Fitting an antibody Fv to a DUF397 protein

The target is a DUF397 domain-containing protein, and the sequence used here may cover only one domain of it.

Target sequence: MQQPPIYNGMPSSDLGSEGWHKPWSGGNGGNCVETMKLADGRVAVRQSADPDGPALIYTPGEITAFILGAKAGKADFLLS

The binder is an antibody Fv with two chains, VH and VL. Residues are numbered sequentially along each chain, rather than by an antibody numbering scheme.

Starting design: VH: EVQLVESGGGLVQPGGSLRLSCAASEFTIIGYRLSWVRQAPGKGLEWVSVILVNGNTKYADSVKGRFTISRDSSKNTLYLQMNSLRAEDTAVYYCARLVPTRPDHYWGQGTLVTVSS VL: DIQMTQPPSPLFASVGDRVTITCRASQSVSSHLAWYQQKPGKAPKLLIYKASNLQSGVPSRFSGSGSETEFTLTISSLQPDDFATYYCQQLKKDPSTFGQGTKVEIK

Co-folded model of the target and the binder:
């Protein structure tokens, strides 16, 4: 099998322009983390300011661990 | 090598139905953006329908409500269910896997649908 | 939807001519544009991807240029095998629409 069809670091535009979710935009407007849940259960993540740039592709387990950790305060070190 | 093979075309009367199939090989169809594109005799290429990488579907206005794109991952096959067919639906129907920024574009050979009394 | 407009068909040319075919988008498609060649009874063949990149196996006399809303396919010296219909397709936004096609015919 050649390179997988969806791979970590791929151009976000190759995933399409629709289906990107922007729930975390703050009071400064539309620059935020955008996510798309893929049909195979994986999650693509991109920066809204660079919609044609690279997408990071995460497994369901990776996203679950991040969400649960963030809810438990374990990602608060990312805040200023 | 990646291959897409369409089947299910034929002659059908107006108001009739057909289901087109597109069998894929050398890749798993789930997670890909897959399209149906048609070409009426002597005319240009017309986008018909797409199933997106998130599983959502879209349709051309001319077929919306009459055509349904779907897939069966166990058979690695894309489908186009065409209902309430009209004479203007007469065309060669292509299955395609197309990407915005890369050369990995694949087209099937096409299957002819003729809608005539 | 993004409308793609190509010049009227046919475009008459002779072997050896420099042929240019334009494609205009109704709104920006960045560089997400493909050019195809199609001959009767055949599926479209990709020539150019991402506006300016030559597909493997396509003769170097073919080139693409442009971005945003205006794009050009150029054949630097037309060969007998190049009499065909040429389509542009934008791949920025679904529906990923095509131009109406430009048929290059012998003068």
């Amino acid at each position: 099998m050649q390179q997988p069809p969806i791979y970590n670091g791929m151009p976000s535009s190759d995933l399409g322009s629709e289906g990107w979710h922007k729930p975390w935009s703050g009071g400064n407007g539309g620059n935020c983390v955008e996510t798309m849940k893929l049909a195979d259960g994986r999650v693509a993540v991109r920066q809204s300011a660079d919609p044609d740039g690279p997408a990071l592709i995460y497994t369901p387990g990776e996203i679950t661990a991040f969400i649960l950790g963030a809810k438990a305060g374990k990602a608060d070190f990312l805040l200023s | 090598e990646v291959q897409l093979v369409e089947s299910g075309g034929g002659l059908v009367q107006p108001g009739g139905s057909l289901r087109l199939s597109c069998a894929a090989s050398e890749f798993t169809i789930i997670g890909y953006r897959l399209s149906w594109v048609r070409q009426a005799p002597g005319k240009g290429l017309e986008w018909v329908s797409v199933i997106l990488v998130n599983g959502n579907t879209k349709y051309a206005d001319s077929v919306k409500g009459r055509f349904t794109i779907s897939r069966d991952s166990s058979k690695n096959t894309l489908y186009l269910q065409m209902n309430s067919l009209r004479a203007e639906d007469t065309a060669v129907y292509y299955c395609a896997r197309l990407v915005p920024t890369r050369p990995d574009h694949y087209w099937g050979q096409g299957t002819l649908v003729t809608v005539s009394s | 939807d993004i409308q793609m407009t190509q010049p009227p068909s046919p475009l008459f040319a002779s072997v050896g001519d420099r042929v240019t075919i334009t494609c205009r988008a109704s709104q920006s498609v960045s560089s997400h544009l493909a050019w195809y060649q199609q001959k009767p009874g055949k599926a479209p063949k990709l020539l150019i991807y991402k506006a300016s990149n030559l597909q493997s196996g396509v003769p170097s006399r073919f080139s693409g240029s442009g971005s945003e809303t205006e794009f050009t396919l150029t054949i630097s010296s037309l060969q007998p095998d190049d009499f065909a219909t040429y389509y542009c397709q934008q791949l920025k936004k679904d529906p990923s629409t095509f131009g109406q096609g430009t048929k290059v015919e012998i003068k």

The site on the target takes in an N-terminal loop around Pro5 and Tyr7, a short helix from Ser13 to Leu15, and the following loop through Glu18. It also includes the strand carrying Met36, and loop residues Ala39, Asp40 and Asp52.

At the start, VH CDR-H3 lies against the helix, while CDR-H1 and CDR-H2 reach the target's Pro5, Leu15, Glu18, Met36 and Ala39. VL Lys92 forms a salt bridge with Asp52. Each round makes substitutions in the best design so far, called the parent. All structures and outcomes here are model predictions, with no experiment behind them.

1. Q: What happens with VH P100K in CDR-H3 and VL K93H in CDR-L3? A: Predicted binding is reduced. In the parent, VH Pro100 rests on the target's Ser13 and Asp14, while VL Lys93 only grazes Ser17. The variant cannot be placed reliably, so its contacts are unknown. Proline restricts the backbone, and lysine may loosen the loop, but either substitution could be responsible.

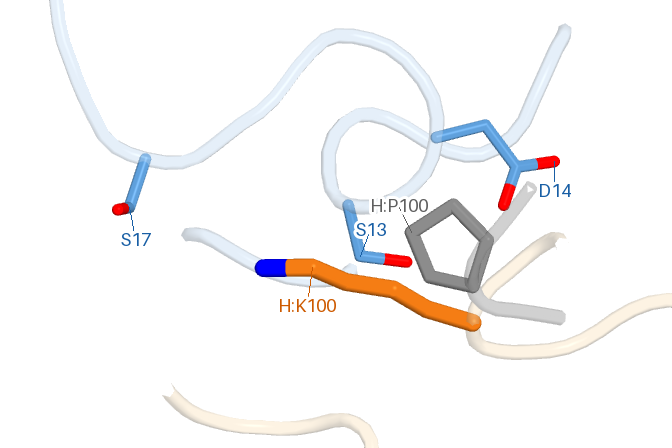
VH P100K near Ser13, Asp14 and Ser17, with the old side chain gray, the new one orange and target residues blue. Throughout, dashed lines are the polar contacts of just the one model drawn; the text goes by what most predictions agree on, which may be fewer bonds.

2. Q: How does the design fare with VH V53W in CDR-H2 and VH V99Q in CDR-H3? A: It ranks lower and is set aside. VH Val53 nestles against the target's Leu15 and makes a backbone-to-backbone hydrogen bond with Ala39, whereas VH Val99 hardly reaches Asp14. No dependable complex emerges for the variant. Tryptophan may be too bulky where the backbones meet, though its effect cannot be separated from the glutamine's.

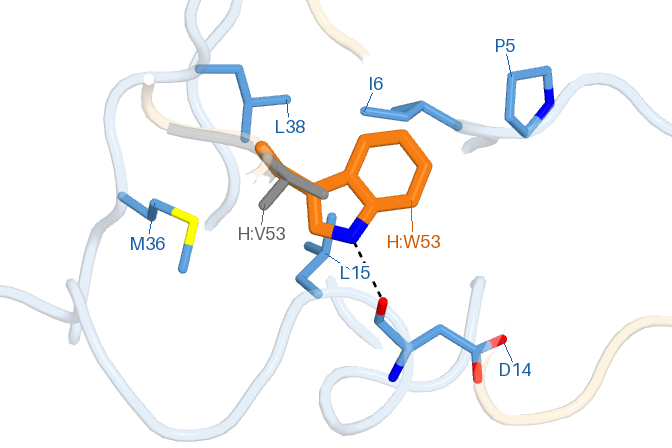
VH V53W beside the target's Ile6, Leu15, Met36 and Leu38.

3. Q: What does VH N54S in CDR-H2 do on its own? A: It is predicted to weaken binding. VH Asn54 lies against the target's Met36, and with the shorter serine the binding position becomes uncertain. Both side chains are small and polar, and the contacts do not explain the drop. The starting design remains the parent.

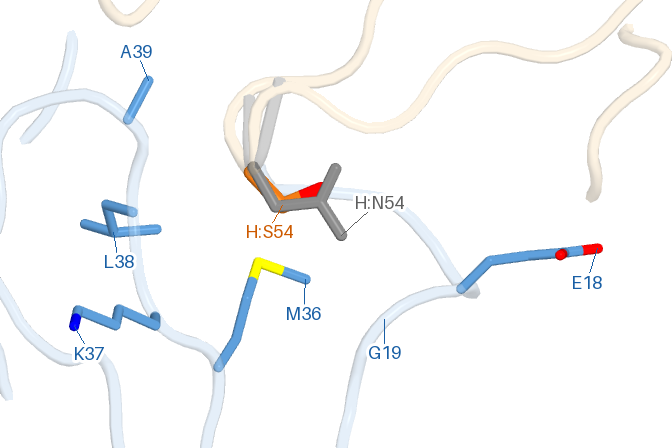
VH N54S near the target's Met36, Lys37, Leu38 and Ala39.

4. Q: And VH V99W, alone in CDR-H3? A: This variant is expected to be a stronger binder. Where valine barely meets the target's Asp14, tryptophan packs against both Asp14 and Pro5. Aromatic rings sit well on proline, and the broad indole plausibly spans the gap between the N-terminal loop and the helix. VH Arg102 also gains a hydrogen bond to the Pro5 backbone, and VL His32 now touches and hydrogen-bonds to Ser13. V99W is carried into the new parent.

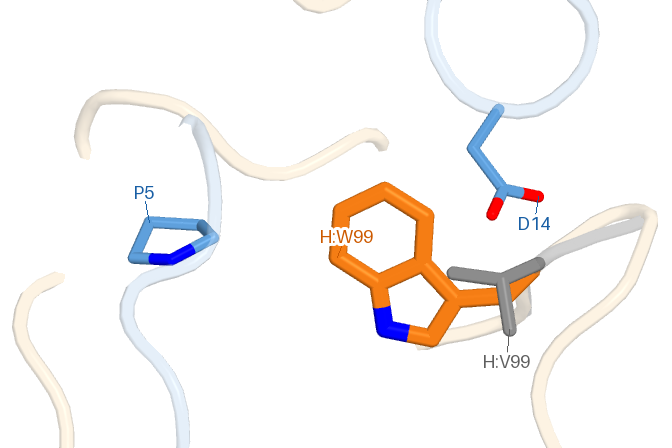
VH V99W with the target's Pro5 and Asp14.

5. Q: What comes of pairing VH W99F with VH P100K? A: Predicted binding is sharply reduced. The parent uses VH Trp99 and Pro100 to cover the target's Pro5, Ser13 and Asp14, and the variant has no trustworthy placement. A smaller ring and a more flexible backbone could both disturb this patch. The parent keeps both residues.

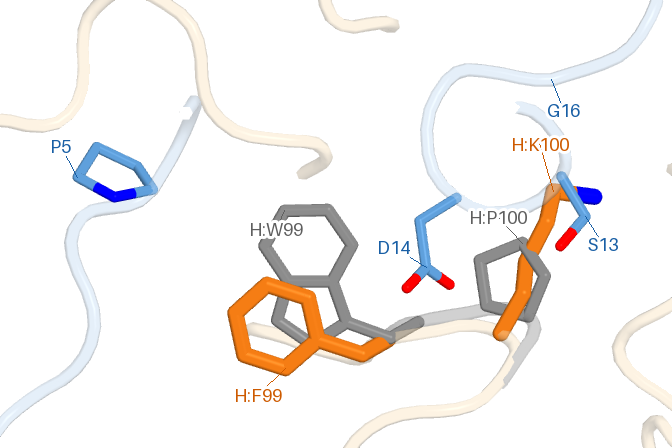
VH P100K and W99F near the target's Pro5, Ser13, Asp14 and Gly16.

6. Q: How do VH N54R and VL D94L, in CDR-H2 and CDR-L3, affect the design? A: Together they are predicted to weaken binding, and neither is kept. In the parent, VH Asn54 contacts the target's Met36 and VL Asp94 just brushes Glu18. Removing an acid near Glu18 sounds helpful, but a long, charged arginine may fit poorly beside Met36. The variant's pose is too uncertain to check either idea.

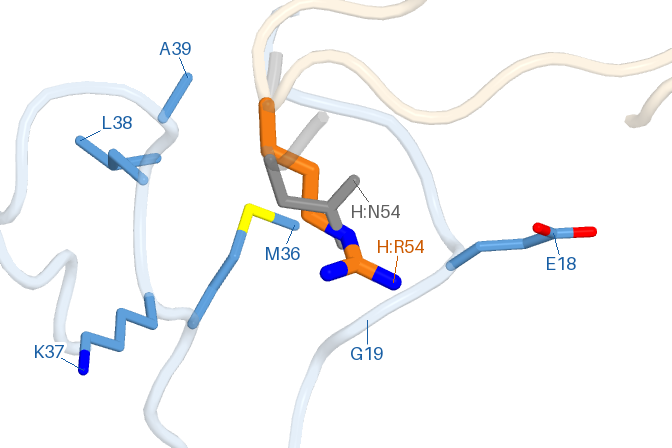
VH N54R with the target's Glu18 and the stretch from Met36 to Ala39.

7. Q: What follows from VH Y32N in CDR-H1 and VL H32L in CDR-L1? A: Predicted binding is essentially unchanged, so the parent stays. VH Asn32 touches the target's Pro5, as the tyrosine does. VL Leu32 keeps the packing on Ser13 but cannot make histidine's hydrogen bond. Unless the two effects cancel, neither that bond nor the tyrosine ring seems essential.

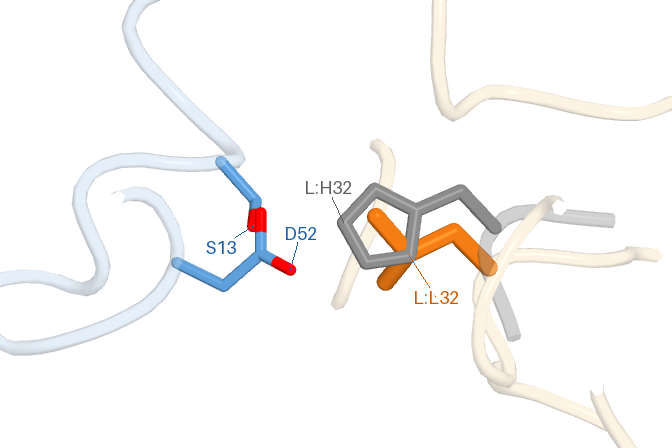
VL H32L near the target's Ser13 and Asp52.

8. Q: What is the effect of VH N54D together with VH W99D? A: The result is expected to be a much weaker binder. The parent's VH Asn54 meets the target's Met36, and its Trp99 covers Pro5 and Asp14. The variant finds no convincing position. Aspartate at 99 gives up the ring and would put negative charge near Asp14, a plausible penalty, though N54D may contribute too. Both are dropped.

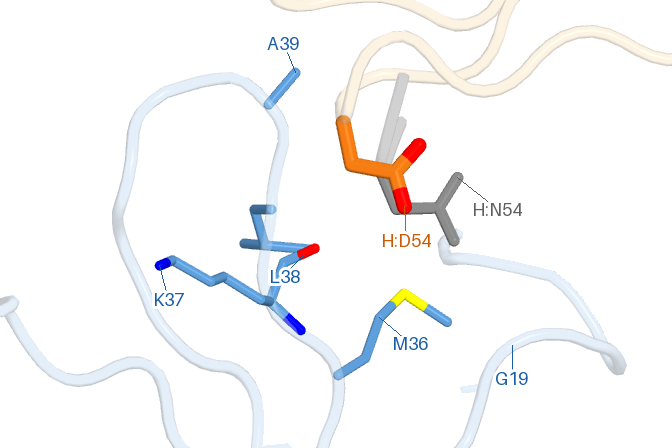
VH N54D, laid onto the parent's pose, near the target's Met36, Lys37, Leu38 and Ala39.

9. Q: How does VH W99F fare alongside VL D94F? A: The variant ranks far lower, and again cannot be docked with confidence. It alters both the VH contact with the target's Pro5 and Asp14 and the faint VL contact with Glu18. Both designs containing Phe99 fall steeply, suggesting that phenylalanine cannot stand in for tryptophan, although each carries a second substitution. The parent stands.

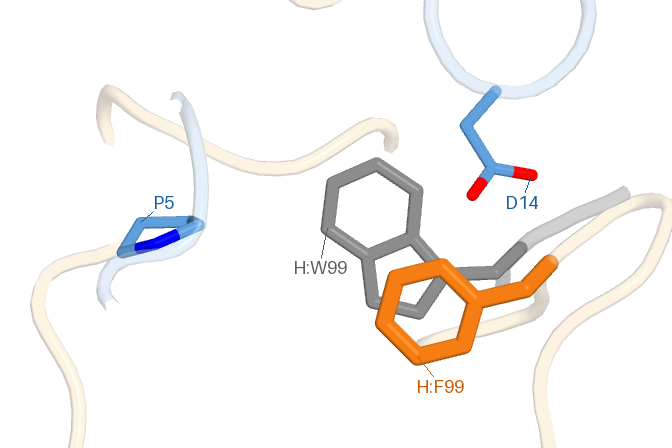
VH W99F with the target's Pro5 and Asp14.

10. Q: What does VH Y32F do by itself? A: It leaves predicted binding about the same and is not adopted. Phenylalanine retains the contact with the target's Pro5, so tyrosine's hydroxyl appears dispensable. Elsewhere, VL His32 loses its packing on Ser13 at no evident cost.

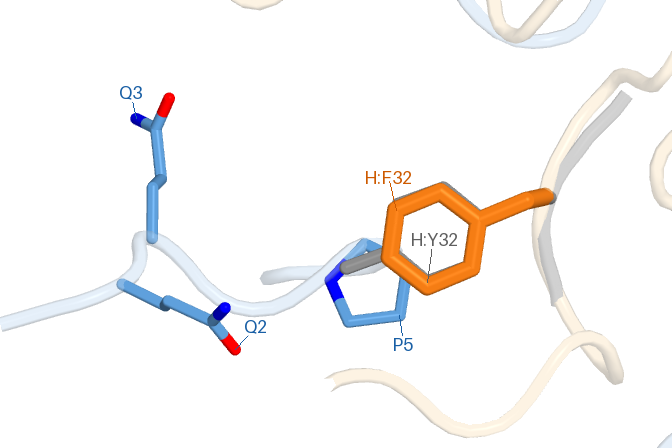
VH Y32F beside the target's Gln2, Gln3 and Pro5.

11. Q: What happens when VH N54F joins VH P100R? A: The pair is predicted to weaken binding greatly. The parent's VH Asn54 rests on the target's Met36, and its Pro100 on Ser13 and Asp14. Phenylalanine might seem suited to methionine, and arginine to aspartate, yet no reliable complex forms in the model. Crowding or a looser CDR-H3 could explain this, and neither substitution goes forward.

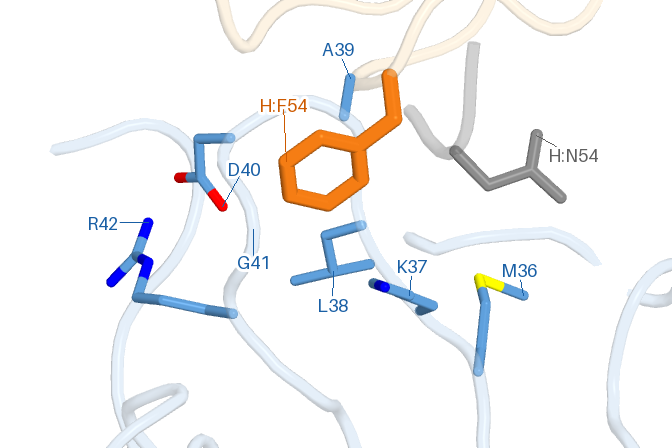
VH N54F, laid onto the parent's pose, beside the target's stretch from Met36 to Arg42.

12. Q: What about VH G31E in CDR-H1 with VL P95D in CDR-L3? A: Predicted binding is improved. VH Gly31 only skims the target's Pro5 and Ile6, while glutamate packs on Pro5, despite bringing its charge close to Asp40. VL position 95 makes no lasting target contact before or after. Its neighbor Asp94, however, now packs on Gly16 and hydrogen-bonds through its backbone to Ser17, as VL Lys92 loses its own backbone bond there. VH Arg102 trades a salt bridge with Asp14 for packing. Added contact at Pro5 and a reshaped CDR-L3 may both help, and both substitutions enter the parent.

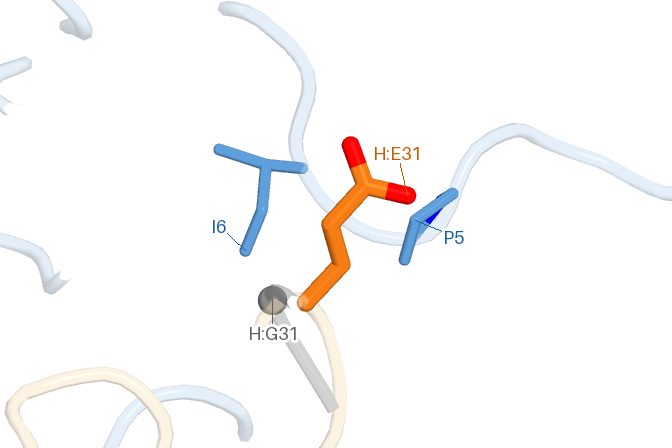
VH G31E with the target's Pro5 and Ile6.

13. Q: How do VH Y32W and VH L52R, in CDR-H1 and CDR-H2, work out? A: The design ranks much lower and is discarded. VH Trp32 still packs on the target's Pro5. VH Leu52 lightly touches Leu15, Gly16 and Glu18, and arginine in its place forms a salt bridge with Glu18. VH Ile30 gains contact with Ala39, while VL Asp94 loses its packing on Ser17. These contacts do not account for so large a fall, though the extra bulk may strain the fit.

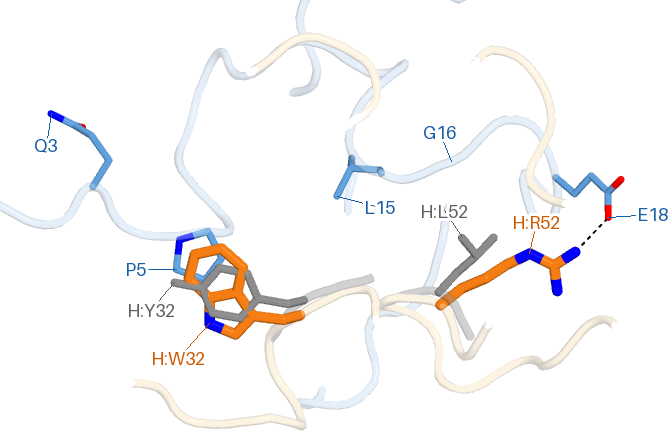
VH L52R and Y32W near the target's Pro5, Leu15, Gly16 and Glu18.

14. Q: What does VH R102Y in CDR-H3 do? A: It is expected to give a weaker binder. VH Arg102 hydrogen-bonds to the backbone of the target's Pro4 and lies against Asp14. Tyrosine replaces both contacts with a hydrogen bond to Tyr7. Arginine's reach and positive charge probably suit a site between a backbone carbonyl and an acid, and the parent retains it.

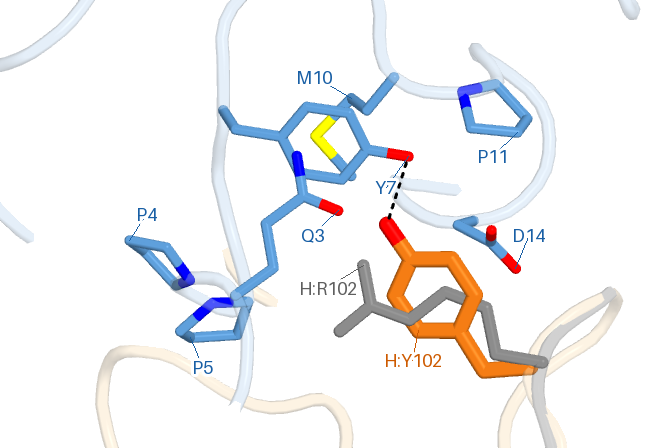
VH R102Y among the target's Pro4, Pro5, Tyr7 and Asp14.

15. Q: And VH R102M, combined with VL S30Y in CDR-L1? A: Predicted binding is reduced, leaving the parent in place. VH Met102 packs on the target's Tyr7 and Asp14 and makes a backbone hydrogen bond to Asp14, but lacks arginine's bond to Pro4. VL Tyr30 presses on Asp52, which serine scarcely reaches. VL His32 gains a hydrogen bond to Asp52, while VL Lys92 loses its salt bridge there. Packing also fades between VH Lys58 and Glu18, and between VH Thr101 and Asp14. The lost charged and polar contacts may outweigh the gains, but the blame cannot be divided.

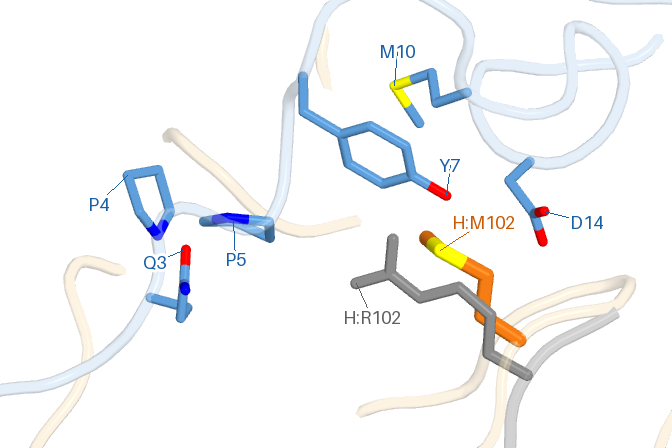
VH R102M near the target's Pro4, Tyr7, Met10 and Asp14.

16. Q: What results from VH L52G with VH N54S, both in CDR-H2? A: The pair is predicted to strengthen binding and becomes the parent. Glycine gives up leucine's slight contacts with the target's Leu15, Gly16 and Glu18, while serine preserves the packing on Met36. VL Ser30 gains a hydrogen bond to Asp52, and VL Asp94 now packs on Glu18 without the earlier close approach of like charges. N54S alone ranks lower in round 3, so its effect appears to depend on context. Glycine may let the loop settle, but the substitutions kept since then could also matter.

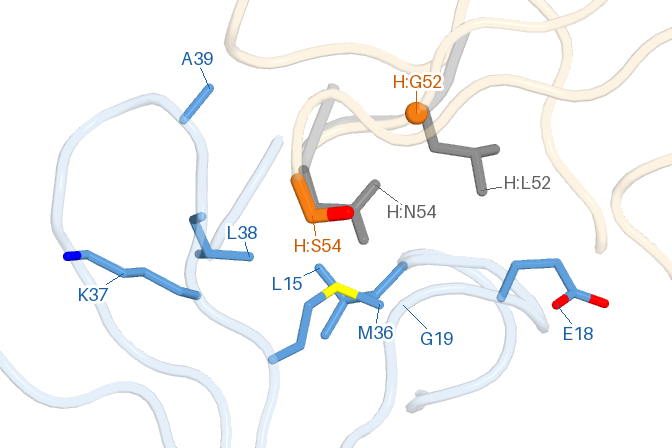
VH N54S and L52G near the target's Leu15, Glu18, Met36 and Ala39.

The best design overall is the one from round 16, carrying VH G31E, L52G, N54S and V99W, plus VL P95D. It ranks far higher than the starting design, and its predicted interface is moderately confident.

Final design: VH: EVQLVESGGGLVQPGGSLRLSCAASEFTIIEYRLSWVRQAPGKGLEWVSVIGVSGNTKYADSVKGRFTISRDSSKNTLYLQMNSLRAEDTAVYYCARLWPTRPDHYWGQGTLVTVSS VL: DIQMTQPPSPLFASVGDRVTITCRASQSVSSHLAWYQQKPGKAPKLLIYKASNLQSGVPSRFSGSGSETEFTLTISSLQPDDFATYYCQQLKKDDSTFGQGTKVEIK

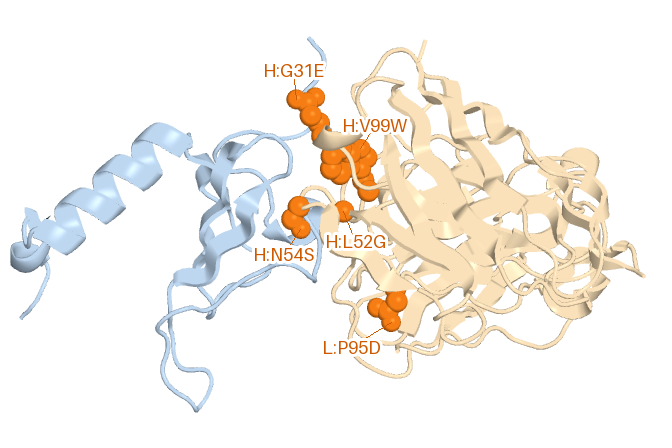
The whole final complex, with the target pale blue, the binder pale orange and side chains that differ from the start as orange spheres.

So what does this target want from a binder? The predictions favor a CDR-H3 that covers the target's Pro5 and the helix at Ser13 and Asp14. Tryptophan at VH 99 has the clearest support, as a gain made by a single substitution. Beside it, the favored designs keep rigid Pro100, Thr101 hydrogen-bonding to Asp14, and Arg102 reaching the target's N-terminal backbone.

In CDR-H2, the predictions favor compact residues: Gly52 together with Ser54, and Val53 against the target's Ile6 and Leu15, with its backbone bonded to Ala39. Around the edge, VH Lys58 and VL Lys92 pair with the target's Glu18 and Asp52. VL Asp94 lies along Gly16 to Glu18, and VH Glu31, introduced together with VL Asp95, adds contact at Pro5. VH 32 appears to tolerate phenylalanine or asparagine.

The changes to avoid are bulky side chains at VH 52 to 54, phenylalanine or aspartate at VH 99, long basic residues at VH 100, and loss of Arg102. Most of those warnings come from paired substitutions, so they are less certain for any one position. The site is rich in acids, but the predictions favor a close fit over simply adding positive charge.